Scientist: The surface this nanobody covers is a mostly helical face of a tetratricopeptide repeat protein from Actinomycetes, where tryptophans and alanines lie among polar side chains.

The target sequence is: MPLLKKVLTDRVRLLGDEHPDTLTSRANLAAAYWQAGRTNDAIPLLKKVLTDRVRLLGDEHPNTLTSRANLAAAYWQAGRTNDAITLLKKVLTDRVRLLGDEHPDTVAAARVLGVWRAAA

The starting nanobody is: QVQLVESGGGSVQAGGSLRLSCAASGYTISDHNMAWFRQAPGKGDERVAVIYSLSGSTNYADSVKGRFTISQDNAKNTVYLQMNSLKPEDTALYYCASWRMSGSNVFYVNWGQGTQVTVSS

Structure prediction before any mutation:
Amino acid sequence: MPLLKKVLTDRVRLLGDEHPDTLTSRANLAAAYWQAGRTNDAIPLLKKVLTDRVRLLGDEHPNTLTSRANLAAAYWQAGRTNDAITLLKKVLTDRVRLLGDEHPDTVAAARVLGVWRAAA
Amino acid sequence: QVQLVESGGGSVQAGGSLRLSCAASGYTISDHNMAWFRQAPGKGDERVAVIYSLSGSTNYADSVKGRFTISQDNAKNTVYLQMNSLKPEDTALYYCASWRMSGSNVFYVNWGQGTQVTVSS
Repeated sequence: MPLLKKVLTDRVRLLGDEHPDTLTSRANLAAAYWQAGRTNDAIPLLKKVLTDRVRLLGDEHPNTLTSRANLAAAYWQAGRTNDAITLLKKVLTDRVRLLGDEHPDTVAAARVLGVWRAAA
Repeated sequence: QVQLVESGGGSVQAGGSLRLSCAASGYTISDHNMAWFRQAPGKGDERVAVIYSLSGSTNYADSVKGRFTISQDNAKNTVYLQMNSLKPEDTALYYCASWRMSGSNVFYVNWGQGTQVTVSS
């Protein structure tokens, strides 16, 4: 965790808040918070990454779809199941259209969505 | 090939204890958040306990706090649920789940089939 925070801090200073490498560092720190169970620390970082990637790359860019799926996973871990399902449904719809039903990323999203709906 | 298998369920009288095991194969659980869920008759699923992979911290449903303990043995690739002071309302199918965010930030979930716990008065 401390190394990921330092990398993010340094990249914001050296490259700027919206540089692609800075966004990647923010996403990596959020994933570490999420894996540590610090969901409330992860969500704001994931929301910012998603917002910036929508603006800079577009709503359907693969990195934007990944960011939306990661935010959905954080909402699910936080117990915000309906918010999580809403986001992941959009990811699945876009991945089916852009990548097809058999693409690994499409299959993964469909599997996760099925599990979340059964648990809801 | 990836599999979670629960064991240790059974029948017990109220006030008793059980220890559930969830053994993983085909992957290493130390990289995954692990949880126990339960499904009581006629009710939706409840997340009972969770252990987070990176911190080792735990969280519990209010209904089981102080009575249940989740733990993990990475050498045996197994997560446990120690259930003490069992009540009839703890009767349920108990199952484990694992999940992680991969290096490509793709979310993965695996579920076990479950083991039945029945607590009689």

How should I read the comparisons?

Colleague: Every structure and binding effect here is computed, and none is an experimental measurement. Each variant is compared with the template, the best design so far. Numbering runs sequentially along each chain, with no antibody scheme.

Scientist: What does Y to F at position 52, in the binder's CDR2, do?

Colleague: Predicted binding is reduced. Y52 rests against target A36, G37 and Q77, whereas the variant cannot be placed reliably. Only the hydroxyl is removed, so it may matter, although no hydrogen bond is modelled for it.

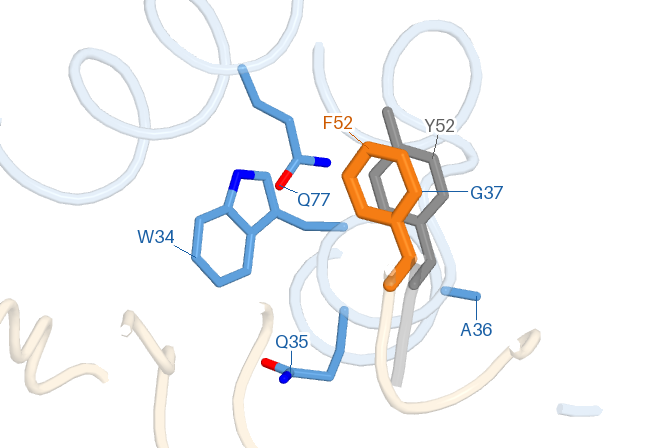
Y to F at position 52 near target A36, G37 and Q77, with the old side chain gray, the new one orange and target residues blue. Dashes in these pictures mark polar contacts in a single prediction; the text goes by what most predictions agree on, which may be fewer bonds.

Scientist: And N to T at position 33, in CDR1?

Colleague: The calculation disfavors it. Binder N33 touches target Q35 and hydrogen-bonds to Q77; with threonine, the binding geometry is uncertain. The shorter, branched side chain may suit this polar spot less well.

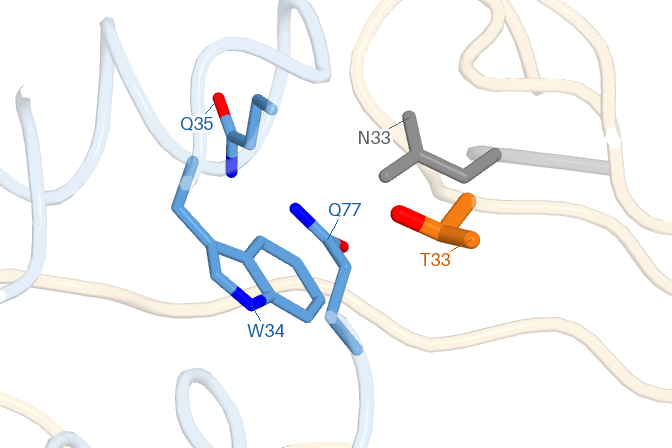
N to T at position 33, with target W34, Q35 and Q77.

Scientist: What about S to I at position 104, in CDR3?

Colleague: That is a predicted loss. The serine has no consistent contact with the target, and the variant has no dependable pose, so contacts don't explain the result.

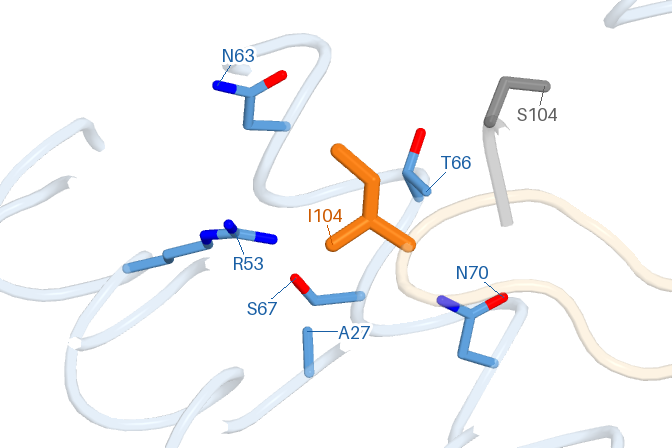
S to I at position 104, overlaid on the template's pose, near target R53, T66 and N70.

Scientist: How does L to S at position 54, in CDR2, fare?

Colleague: It is disfavored by the calculation. The leucine lies against target A32, Q35 and A36, with a backbone-to-backbone hydrogen bond to Q35. The variant's placement is unclear. Serine could still make that bond, so the missing nonpolar bulk is the likelier cause.

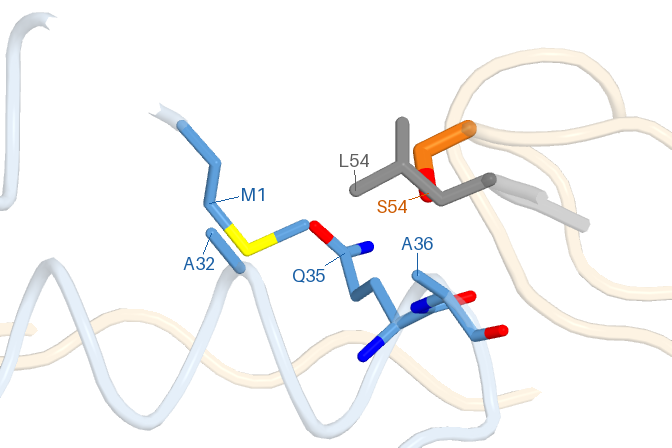
L to S at position 54, with target A32, Q35 and A36.

Scientist: What happens with W to E at position 99, in CDR3?

Colleague: Predicted binding is improved, and this variant becomes the template. The tryptophan contacts target W34 and W76, while glutamate keeps only W34. Binder N33 also loses its hydrogen bond to target Q77. Those losses don't explain a gain, though a smaller, polar residue may be easier to accommodate here.

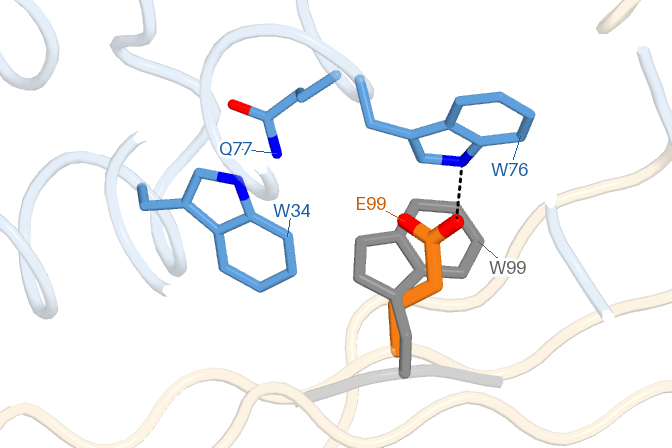
W to E at position 99, with target W34, W76 and Q77.

Scientist: And F to I at position 107, also in CDR3?

Colleague: Predicted binding is essentially unchanged, so the template keeps F107. The ring meets target W34, A73, V112 and W116, while isoleucine meets N70 and A73. The contacts leave open why giving up the tryptophans costs so little.

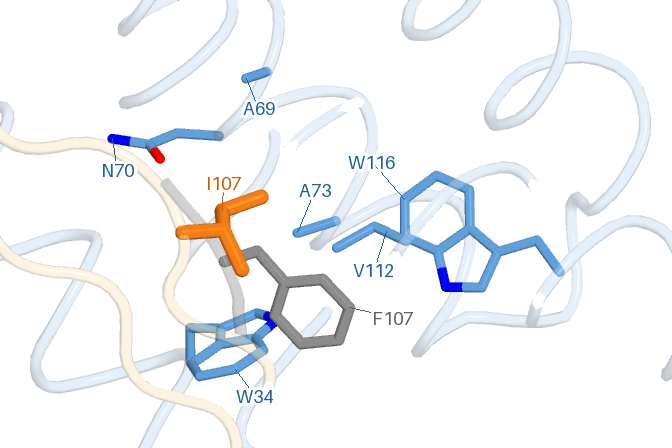
F to I at position 107, with target W34, N70, A73, V112 and W116.

Scientist: What does M to L at position 101, in the same loop, do?

Colleague: It gives a predicted loss. Both residues touch target A31, W34 and N70, but leucine lacks methionine's contact with L46 and its backbone hydrogen bond to Q35. The shorter, branched side chain may not reach deep enough between the helices.

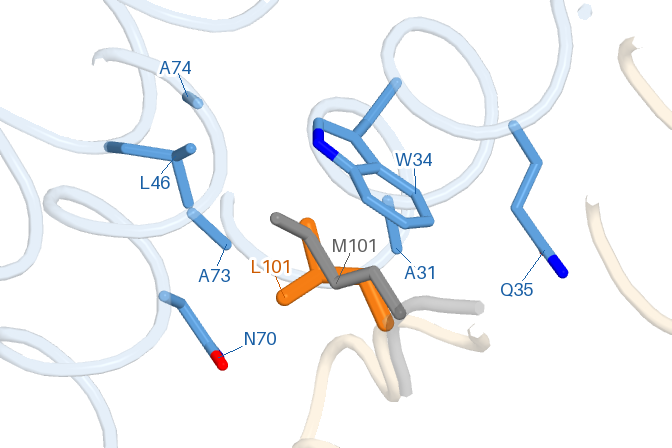
M to L at position 101, with target A31, W34, Q35, L46 and N70.

Scientist: How about N to H at position 33, in CDR1?

Colleague: The calculation strongly disfavors it. In this template the asparagine only grazes target W34, Q35 and Q77, and histidine yields no trustworthy arrangement. Such light contacts don't account for so large an effect, though the ring may fit poorly.

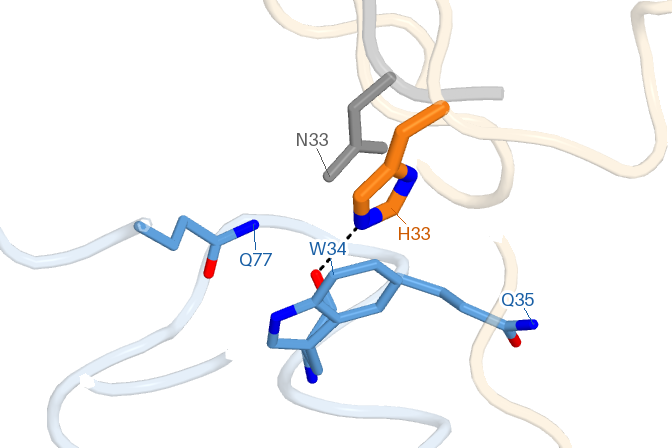
N to H at position 33, with target W34, Q35 and Q77.

Scientist: And Y to P at position 52, in CDR2?

Colleague: Predicted binding is reduced, and the variant's pose is unresolved. Proline removes the aromatic ring that covers target A36, G37 and Q77, and it constrains the backbone. Since phenylalanine also falls short, the whole tyrosine seems useful.

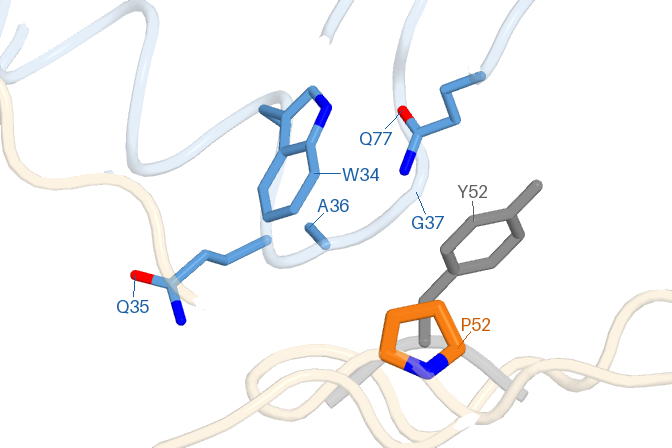
Y to P at position 52, with target A36, G37 and Q77.

Scientist: What comes of N to S at position 33?

Colleague: A large predicted loss. Asparagine's glancing contacts with target W34, Q35 and Q77 give way to an uncertain placement. Serine, threonine and histidine all fare worse, which suggests that asparagine's particular shape and amide matter more than polarity alone.

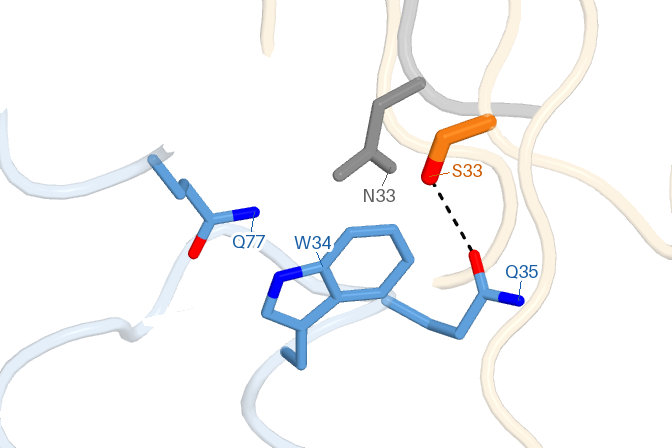
N to S at position 33, with target W34, Q35 and Q77.

Scientist: What about V to S at position 106, in CDR3?

Colleague: Predicted binding is greatly improved, and the mutation joins E99 in the template. Valine merely brushes target R95, whereas serine hydrogen-bonds to it. The backbones of binder N105 and F107 gain hydrogen bonds to target N70, and F107 trades contact with target W34 for A69. A small hydroxyl plausibly suits the charged arginine and lets the loop settle.

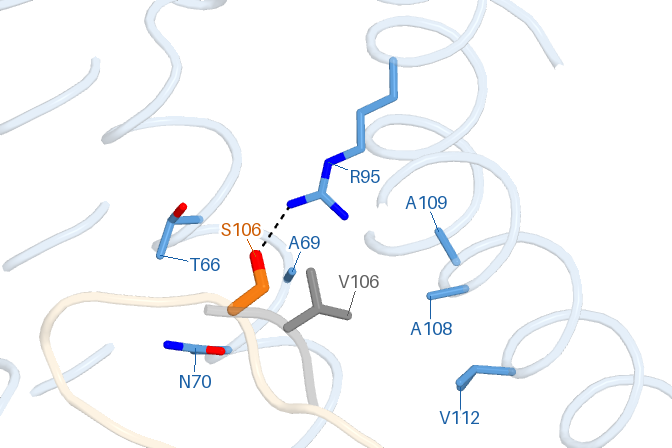
V to S at position 106, with target A69, N70 and R95.

Scientist: How does M to F at position 101 fare?

Colleague: It is favored by the calculation and enters the template. In the outgoing template, methionine touches target A31, W34 and N70. Phenylalanine keeps these and adds L46 and A73, though the backbone hydrogen bond to Q35 goes. Fuller filling of this hydrophobic patch would fit both this result and leucine's.

Elsewhere, binder N33 shifts its packing from target Q35 to W34 and hydrogen-bonds to Q77 and the W34 backbone. Binder N105 loses its bond to target N70.

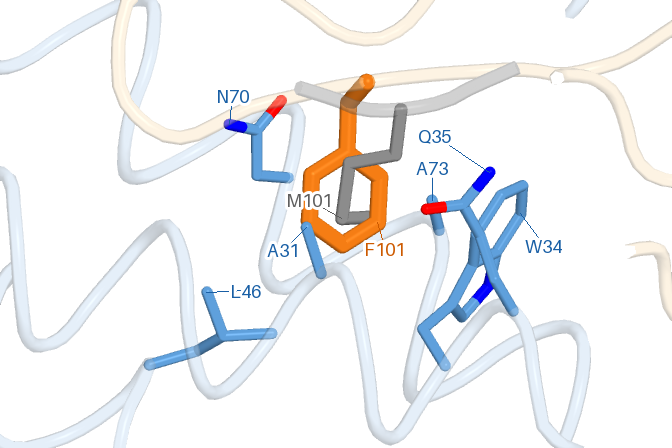
M to F at position 101, with target A31, W34, L46, N70 and A73.

Scientist: And S to I at position 55, in CDR2?

Colleague: Predicted binding is sharply reduced. Serine sits against target A36 and hydrogen-bonds to its backbone, while the variant finds no convincing fit. Isoleucine's side chain cannot make that bond and may crowd the end of the helix.

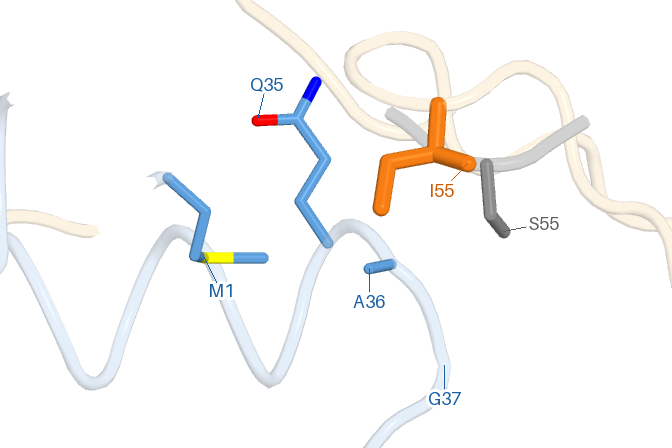
S to I at position 55, with target Q35, A36 and G37.

Scientist: What does S to R at position 106, in CDR3, do?

Colleague: It is heavily disfavored by the calculation. The serine touches target T66 and hydrogen-bonds to R95; with arginine, no reliable complex emerges. A long, positive side chain beside target R95 probably brings crowding and repulsion.

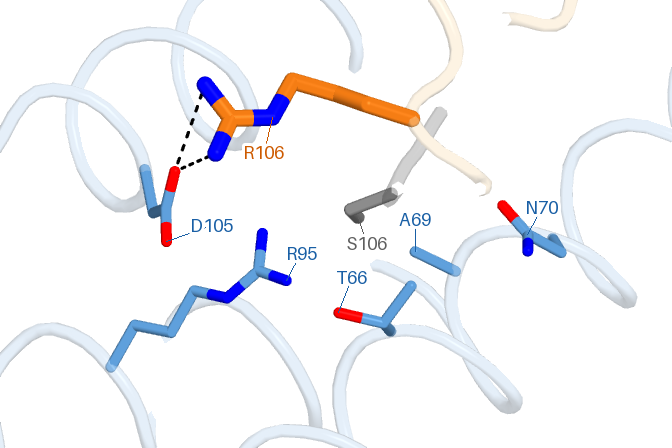
S to R at position 106, with target T66 and R95.

Scientist: And F to Y at position 107, next to it?

Colleague: The calculation shows no real preference, so F107 stays. Either ring lies against target W34, A69, A73 and W116, and the backbone hydrogen bond to N70 persists. The added hydroxyl appears to be tolerated without contributing.

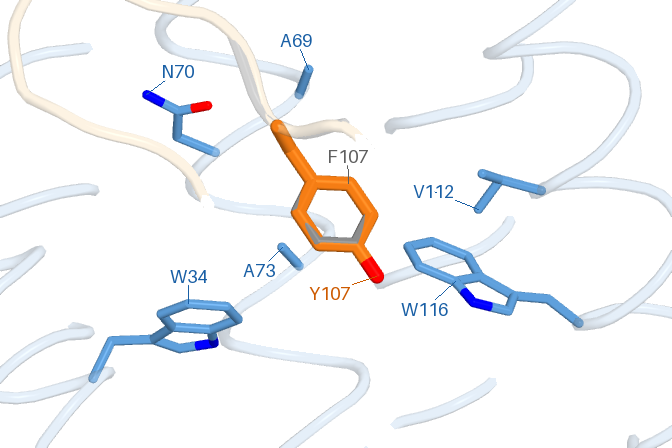
F to Y at position 107, with target W34, A69, N70, A73 and W116.

Scientist: Which design comes out best overall?

Colleague: The one combining W to E at position 99, M to F at position 101 and V to S at position 106, all in CDR3. Its predicted binding is greatly improved over the start, and its interface is modelled with confidence.

Its sequence is: QVQLVESGGGSVQAGGSLRLSCAASGYTISDHNMAWFRQAPGKGDERVAVIYSLSGSTNYADSVKGRFTISQDNAKNTVYLQMNSLKPEDTALYYCASERFSGSNSFYVNWGQGTQVTVSS

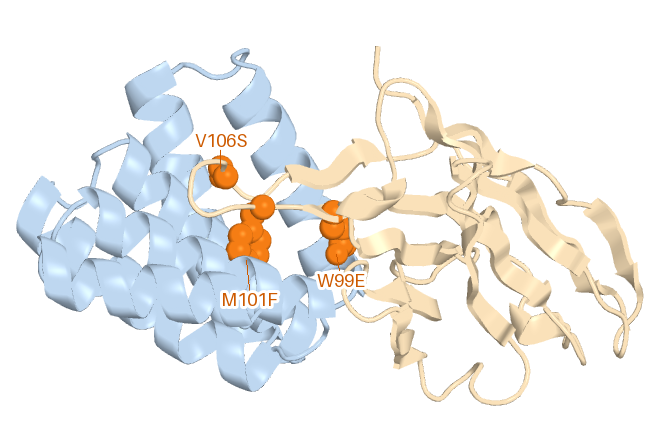
The whole final complex, with the target pale blue, the binder pale orange and the side chains that differ from the start as orange spheres.

Scientist: So what does this target want from a binder?

Colleague: In CDR3, the predictions favor an aromatic ring at position 101 reaching target W34, L46 and A73, and a small hydrogen-bonding residue at 106 facing target R95. They prefer glutamate to tryptophan at 99. Position 107 accepts phenylalanine, tyrosine or isoleucine, all offering nonpolar surface near target A73.

Around target W34 to G37 and Q77, they favor keeping the binder's amide at 33, tyrosine at 52, nonpolar leucine at 54 and small hydroxyl at 55. Binder V109 and framework W111 also cover target V112, though no variant tests them.

The changes to avoid, by these predictions, are bulky replacements for the binder's serines at 55, 104 and 106, leucine at 101, serine at 54, and swapping out N33 or Y52, even for a similar residue.